# Meeting a strand of valines beside an acidic loop

What does a binder need when its target offers a flat, greasy strand edged by negative charge? The strand rewards close nonpolar packing and backbone pairing, while the acidic loop calls for polar or positively charged partners. One small surface has to satisfy both.

The target is a fibronectin type-III domain-containing protein from Saprolegniaceae, possibly one domain of a longer chain. Such domains fold as a sandwich of β-strands. The binder is a nanobody, numbered sequentially along the chain shown. All structures and outcomes here are computed; none has been measured.

Target sequence: MAVAPPRCVGRTEVSIDMEIDEFSNEVSYVFQYKQPHEKWDDAVAVVAPQPRAILDDLNPTCTYHIRVQATTKATGAVAYSEAVAVDTEVPGCTPSPTCTIL

Starting nanobody: DVQLVESGGGSVQAGGSLRLSCAASGKNLYNVATGWFRQAPGKEREGVAAGIFSYDLIYYADSVKGRFTVSLDNAENTVYLQMNSLKPEDTALYYCAASNSSYTFSRSPKNYDYWGQGTQVTVSS

Predicted starting complex, target first:
């Protein structure tokens, strides 16, 4: 099973708003996020019962690596998306009106 | 007020089993991030298992997978840690913990707001 990388659809100094493309009700989704130097085994998990979730309580001016764990409900098969890198906003700087995807 | 009280610790020989209990009051454990943590002398506290029971999601540390199992008695608001095939390396003070979050969890102690006082597990060779 192939899982598309999640998309950043918004961000603040302390949060990142993420969306799952091709969401299926036959699959259970969990966002996992970490800072670049951390291991995925230690990542924070955010349950995603809907296609969109906010990753909150983040540090400003930080890069986060974010991926999706997908579990097929019928079989229990697990797959991981490729990770994406998203930066939180810098405090007190010129406003960024949209999420910048690289 | 939220209270978590661990019990069931003790001494056991390697290869043995123990079951720890954590009785909670003031917060329903079914709907929030709940976990078991341990701290050996001179080491940092580490998560051995954490998850959210309402989503049927529990993550285990690699060092305990296949040996430890977490379960919940929702009627008694009590979470258990079944520890099988115990090793001397499992010797530690064991804590249960809960957070206010119903959707975010990790095996990091920093994500948890409420803690018990701990129960000692000692595994001899």
């Amino acid at each position: 099973m192939a899982v598309a990388p999640p998309r950043c659809v918004g961000r603040t100094e302390v949060s990142i708003d993420m969306e799952i493309d091709e969401f299926s009700n036959e699959v259970s989704y969990v966002f996992q996020y970490k800072q670049p130097h951390e291991k995925w085994d230690d990542a924070v998990a955010v349950v995603a019962p809907q296609p969109r979730a906010i990753l909150d309580d983040l540090n400003p001016t930080c890069t986060y690596h974010i991926r999706v764990q997908a579990t097929t409900k019928a079989t229990g098969a697990v797959a991981y998306s490729e990770a994406v890198a998203v930066d939180t906003e810098v405090p007190g700087c010129t406003p960024s009106p949209t999420c910048t995807i690289l | 007020d939220v209270q978590l009280v661990e019990s069931g610790g003790g001494s056991v020989q390697a290869g043995g089993s123990l079951r720890l209990s954590c009785a909670a009051s003031g917060k329903n454990l079914y709907n929030v991030a709940t976990g078991w943590f341990r701290q050996a002398p001179g080491k940092e506290r580490e998560g051995v298992a954490a998850g959210i029971f309402s989503y049927d999601l529990i993550y285990y540390a690699d060092s305990v997978k296949g040996r430890f199992t977490v379960s919940l008695d929702n009627a008694e608001n009590t979470v258990y840690l079944q520890m099988n095939s115990l090793k001397p390396e499992d010797t530690a003070l064991y804590y249960c913990a809960a957070s206010n979050s119903s959707y975010t969890f990790s095996r990091s102690p920093k994500n948890y707001d409420y803690w018990g006082q701990g129960t000692q597990v000692t595994v001899s060779s």

How does the starting nanobody address the site? In the model, its CDR2 residues Tyr55 and Leu57 pack on target Val47 and Val30, while Tyr59 hydrogen-bonds to target Gln32 and Gln69 and packs on Ala45. In CDR3, Tyr103 and Phe105 pair backbone to backbone with target Val47 and Ala45. Thr104 packs on target Val46, Ser106 on Val44, and Arg107 forms salt bridges with target Asp41 and Asp42. Binder Asp62 sits close to target Asp41, an unhelpful pairing of like charges.

## K110E

What happens if a positive charge late in CDR3 becomes negative? The K110E swap is predicted to be neutral, and the working design stays as it was. Neither Lys110 nor Glu110 makes a steady contact with the target, which fits the lack of effect.

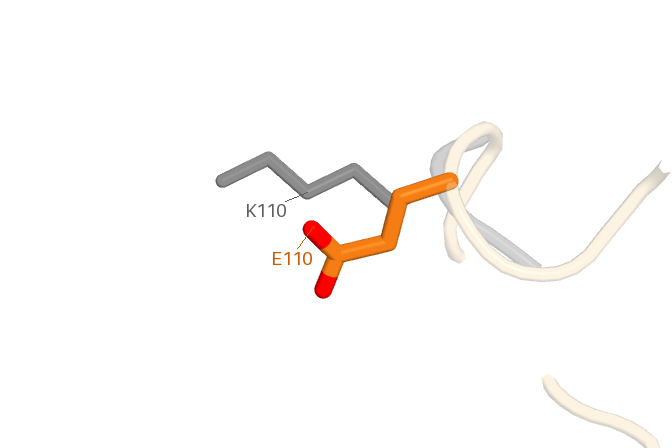
Close-up of K110E, with the old side chain gray and the new one orange; no target residue (blue) is close enough to be drawn. The close-ups each come from a single predicted structure, whose polar contacts are dashed; the text follows the consensus of the predictions, so the two can differ.

## Y55K/Y103F

Can CDR2 carry a lysine at position 55 while CDR3 gives up the hydroxyl of Tyr103? The double mutant ranks worse and is set aside. Lys55 still packs on target Val47, and Phe103 keeps both its packing on Val46 and its backbone pairing with Val47. The listed contacts therefore do not explain the loss; a charged lysine may simply suit a nonpolar patch poorly, but the pair does not isolate either swap.

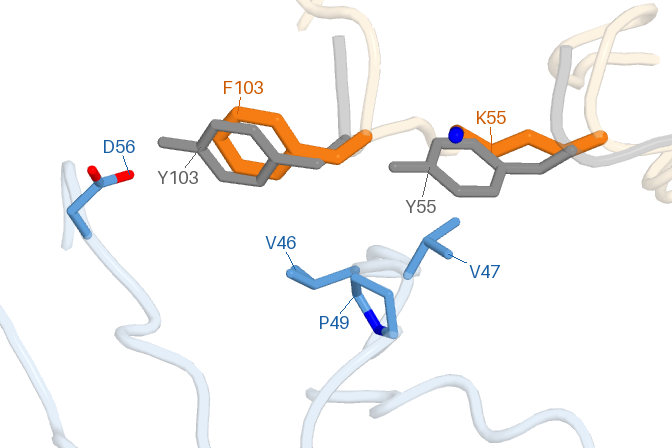
Close-up of Y55K and Y103F with target residues Val46, Val47, Pro49 and Asp56.

## R107N

Does the acidic loop need a full positive charge from CDR3, or will a neutral polar side chain do? R107N is disfavored by the calculation, so Arg107 stays. The arginine bridges target Asp41 and Asp42 and hydrogen-bonds to the backbone of Asp41; Asn107 only grazes the two aspartates. Losing the charge attraction is a likely reason in this design.

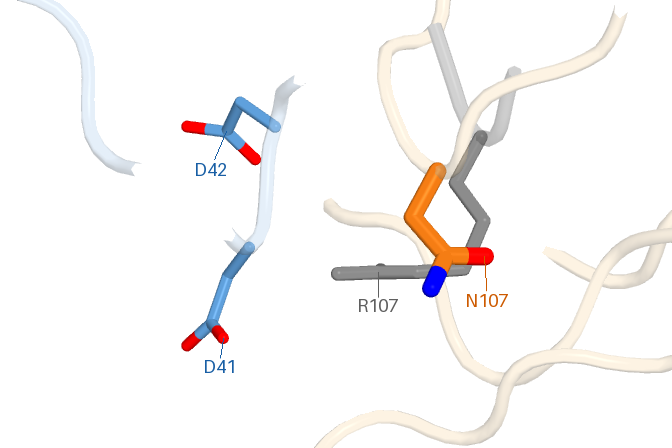
Close-up of R107N with target residues Asp41 and Asp42.

## L57N/S106T

What if a greasy CDR2 residue turns polar while a small CDR3 residue gains a methyl group? L57N/S106T is predicted to be severely damaging, and neither swap is kept. Leu57 packs on target Val30; Asn57 gives that up and hydrogen-bonds to target Ser28 instead. Thr106 still packs on Val44, as Ser106 does. The lost nonpolar packing at position 57 is the more visible change, though the two effects remain unseparated.

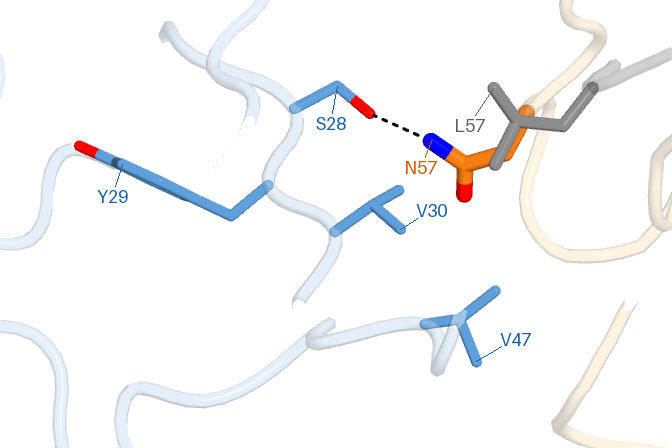
Close-up of L57N with target residues Ser28, Tyr29, Val30 and Val47.

## F105A

How much rests on the aromatic ring in the middle of CDR3? With F105A the modelled interface deteriorates sharply, and the working design keeps Phe105. Ala105 retains the backbone pairing with target Ala45 but loses the side-chain packing there. Contacts elsewhere go too: Leu57 no longer packs on target Val30, and Tyr59 loses its hydrogen bonds to Gln32 and Gln69. The ring's bulk probably helps hold the neighboring CDR2 contacts in place.

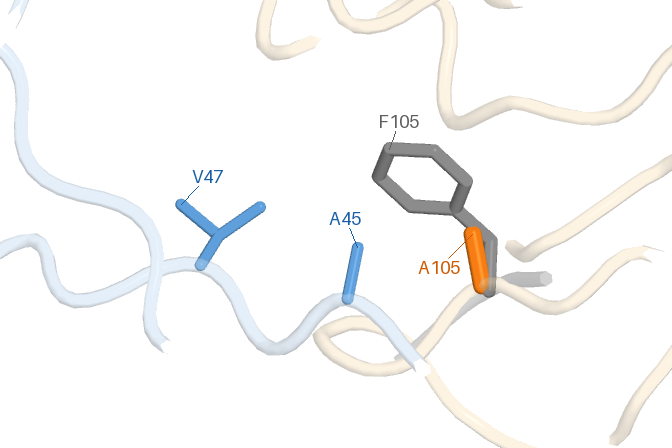
Close-up of F105A with target residues Ala45 and Val47.

## S54R

Can a residue that does not touch the target still matter? S54R, in CDR2, is favored by the calculation and is carried forward. Yet neither Ser54 nor Arg54 makes a steady contact with the target, so the contacts offer no explanation for the gain.

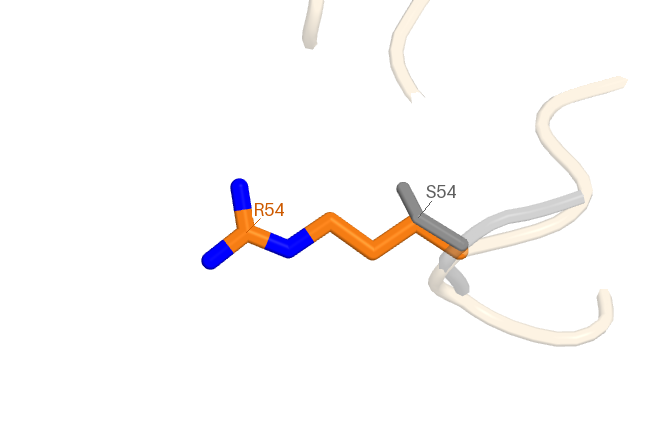
Close-up of S54R; no target residue is close enough to be drawn.

## S106M

Would a longer, greasier side chain make more of target Val44? S106M ranks far worse, and Ser106 remains. The serine packs on Val44, whereas the methionine mutant has no reliably predicted placement, so its contacts cannot be read. One possibility is that the longer side chain is too large for this spot.

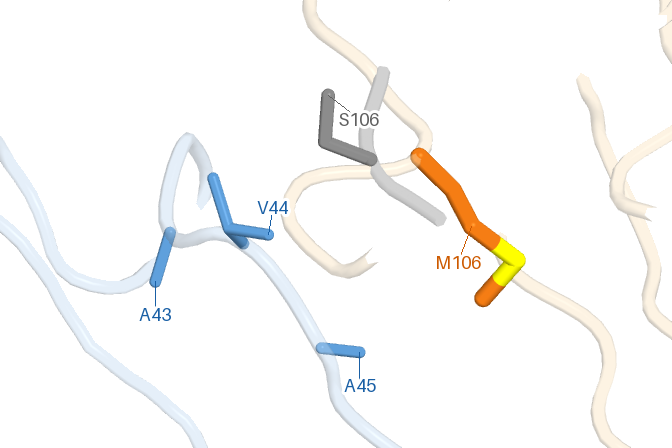
Close-up of S106M, laid onto the earlier design's pose, with target residues Ala43, Val44 and Ala45.

## S108R

What does a second CDR3 arginine, one residue past Arg107, do beside the acidic loop? S108R is predicted to be advantageous and joins the working design. Ser108 has no steady contact, but Arg108 forms a salt bridge with target Glu38 and hydrogen-bonds to the backbone of Asp42. Phe105 also gains packing on target Val47. Opposite charges meeting at the loop offer a plausible reason for the improvement.

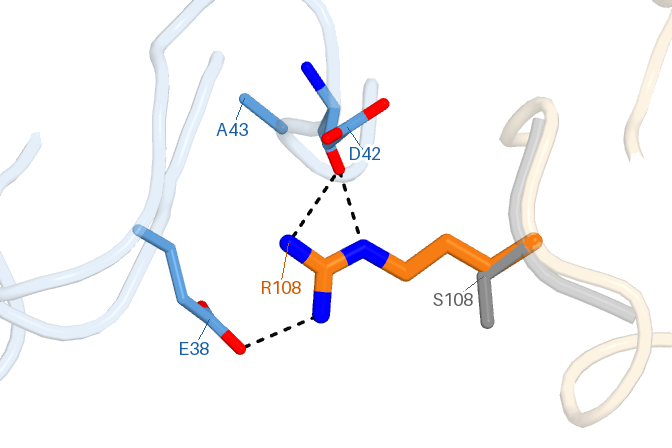
Close-up of S108R with target residues Glu38, Asp42 and Ala43.

## Y103F

Does Tyr103 need its hydroxyl, now that the swap can be seen alone? Y103F is tolerated, with no real change in rank, and the working design keeps its tyrosine. In this version Tyr103 packs on target Pro49 and pairs through its backbone with Val47, and Phe103 does the same. The aromatic ring appears to be enough here.

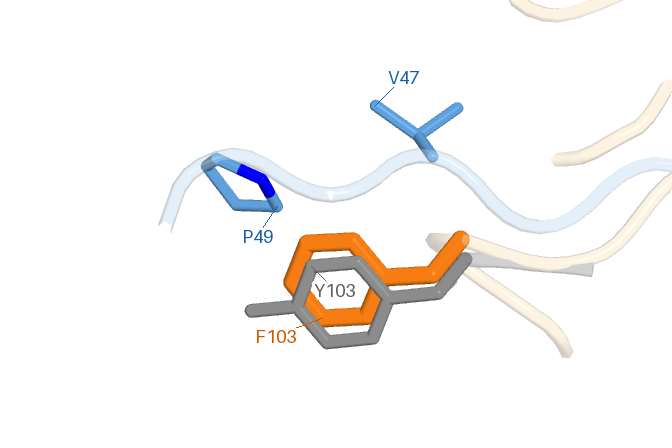
Close-up of Y103F with target residues Val47 and Pro49.

## Y103E/R107N

What if CDR3 puts an acid at position 103 and removes the charge at position 107? The double mutant is predicted to be damaging and goes no further. Glu103 keeps the backbone pairing with target Val47 but loses the packing on Pro49, while Asn107 has none of Arg107's steady contacts with Asp41 and Asp42. Lost packing and lost charge pairing could both contribute, and this mutant cannot divide the blame.

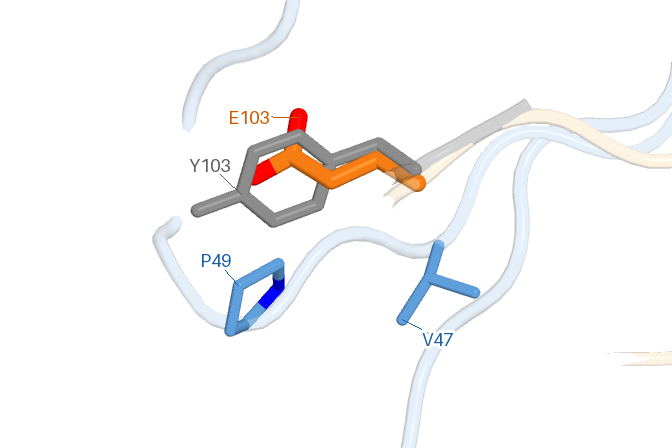
Close-up of Y103E with target residues Val47 and Pro49.

## Y55F/L57I

Can two CDR2 residues be refined without changing their nonpolar role? With Y55F/L57I the modelled interface improves, and both swaps are carried forward. Phe55 keeps the packing on target Val47 and adds Pro49; Ile57 still packs on Val30 and Val47, as Leu57 does. The extra nonpolar contact from Phe55 may help, but the swaps arrive together and neither earns sole credit.

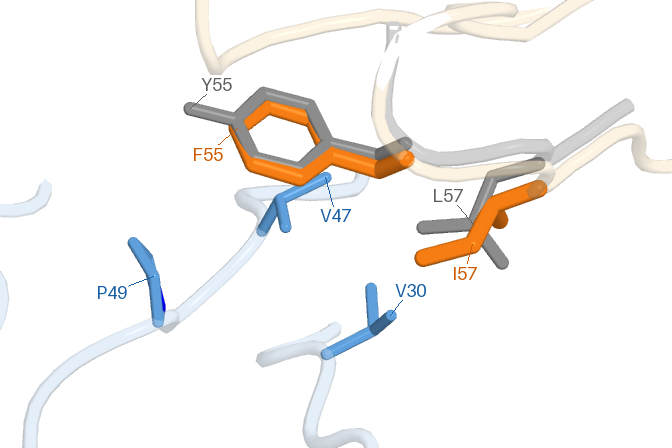
Close-up of Y55F and L57I with target residues Val30, Val47 and Pro49.

## Y59L/Y103K

Could Tyr59 become purely greasy while position 103 reaches for an acid? Y59L/Y103K ranks worse and is dropped. Leu59 loses the hydrogen bonds to target Gln32 and Gln69 and most of the packing around them. Lys103 trades packing on Pro49 for a salt bridge with target Asp56 and a hydrogen bond to the backbone of Ile54. These new polar contacts evidently do not make up for the combined losses.

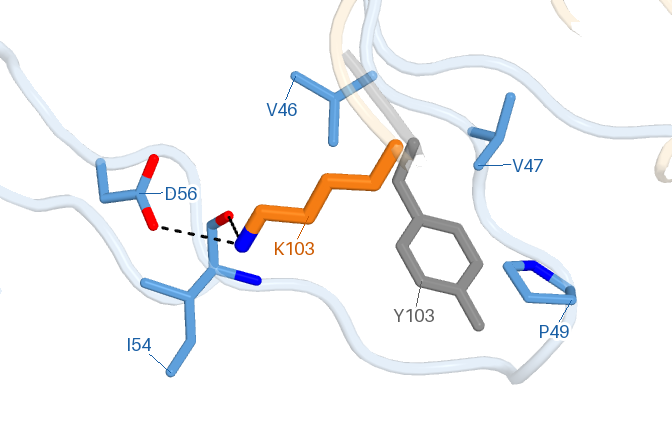
Close-up of Y103K with target residues Val46, Val47, Pro49, Ile54 and Asp56.

## F55L

Is any nonpolar side chain good enough at position 55? F55L is strongly disfavored by the calculation, so Phe55 stays. Leu55 still packs on target Val47 but loses Pro49. Since this swap stands alone, the result points to the aromatic ring, whose broader surface probably covers the patch better.

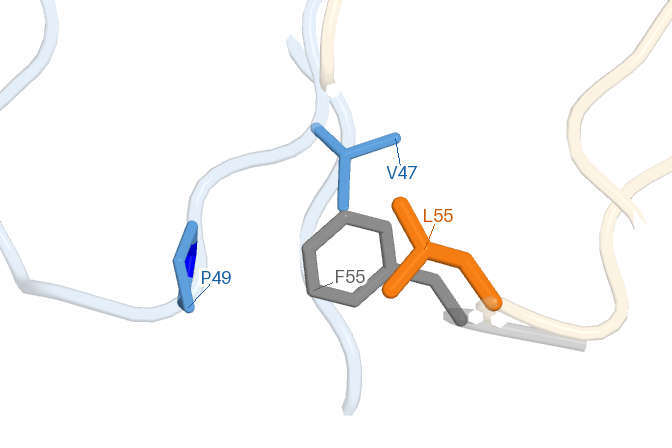
Close-up of F55L with target residues Val47 and Pro49.

## R107L

With Arg108 now in place, does position 107 still need its charge? R107L comes out about even, and the working design retains Arg107. Leu107 makes no steady contact, giving up the salt bridges with target Asp41 and Asp42. The nearby Arg108 may cushion the loss of charge, though this comparison does not prove it.

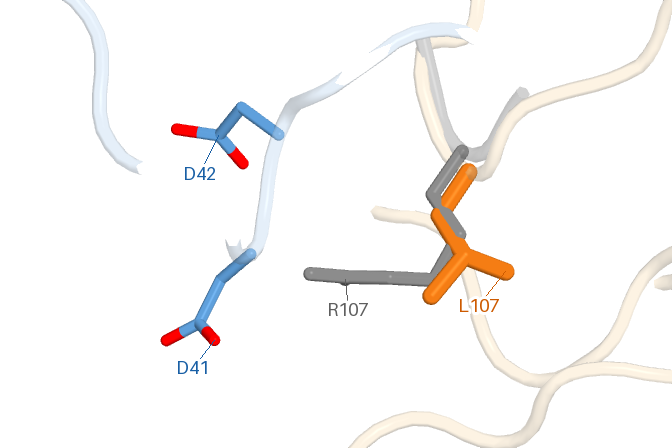
Close-up of R107L with target residues Asp41 and Asp42.

## T104S/S106P

How freely can the small residues flanking Phe105 be changed? T104S/S106P is predicted to be highly damaging, and both originals are kept. Thr104 packs on target Val46 and Ser106 on Val44, but neither replacement has a trustworthy modelled position. Proline's rigidity may disturb the loop; the separate effects stay unknown.

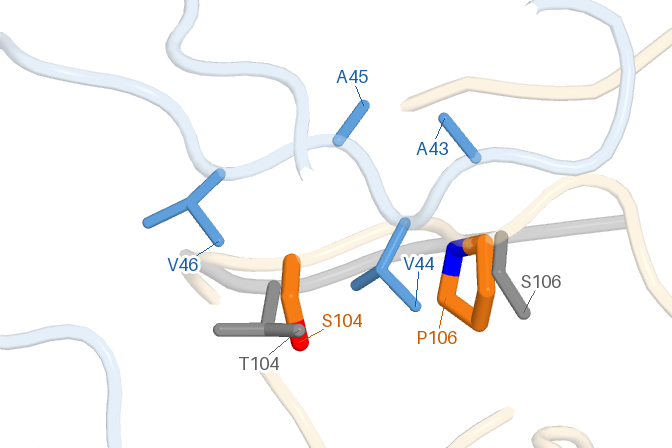
Close-up of T104S and S106P with target residues Ala43, Val44, Ala45 and Val46.

## F105Y

Does Phe105 have room for one added hydroxyl? F105Y ranks far worse, leaving Phe105 in place. Tyr105 keeps the backbone pairing with target Ala45 and the packing on Ala45 and Val47. The losses lie nearby: Ile57 no longer packs on Val47, and Tyr59 gives up Gln32 and its packing on Ala45 while gaining a hydrogen bond to Asp41. The extra polar group may be poorly accommodated in this nonpolar setting.

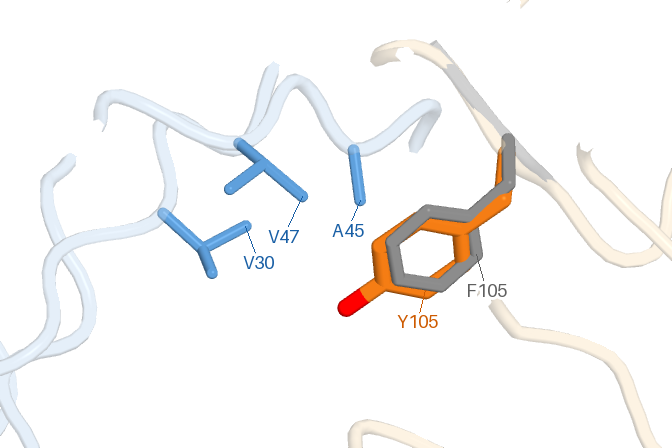
Close-up of F105Y with target residues Val30, Ala45 and Val47.

## What this target wants from a binder

Which design stands best overall? It is the one carrying S54R, S108R, Y55F and L57I, and it ranks far better than the starting nanobody, with a confidently predicted interface.

Final nanobody: DVQLVESGGGSVQAGGSLRLSCAASGKNLYNVATGWFRQAPGKEREGVAAGIFRFDIIYYADSVKGRFTVSLDNAENTVYLQMNSLKPEDTALYYCAASNSSYTFSRRPKNYDYWGQGTQVTVSS

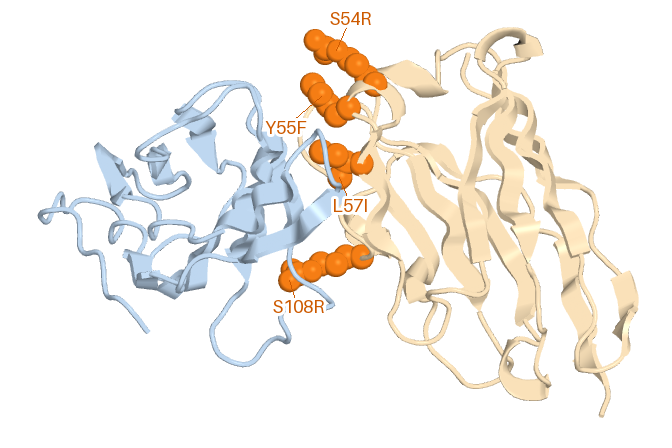
The whole final complex, target pale blue and binder pale orange, with the side chains that differ from the start as orange spheres.

What do the predictions favor? At the center, they favor phenylalanine at binder position 105: both a smaller residue and a more polar aromatic one rank far worse. Position 55 also favors phenylalanine, packed on target Val47 and Pro49, over leucine. Position 57 seems to want a branched nonpolar residue facing Val30 and Val47, though its swaps were only tried in pairs. Tyr59, with its mix of packing and hydrogen bonds to Gln32 and Gln69, looks worth keeping, again on paired evidence.

Position 103 accepts tyrosine or phenylalanine; the charged replacements appear only in double mutants that rank worse. Ser106 is best left small, since methionine is strongly disfavored, and Thr104 has no tested replacement that stands alone.

Beside the acidic loop, arginine at 108 is favored, reaching Glu38 and Asp42. Arginine at 107 matters more before that addition than after it, when leucine is tolerated. Arginine at 54 also helps, for reasons the contacts do not reveal. The things to avoid are polar intrusions among the valines, altered bulk at position 105, and added negative charge near Asp41 and Asp42, where binder Asp62 already sits uneasily. That last caution rests on general chemistry, not on a swap tested there.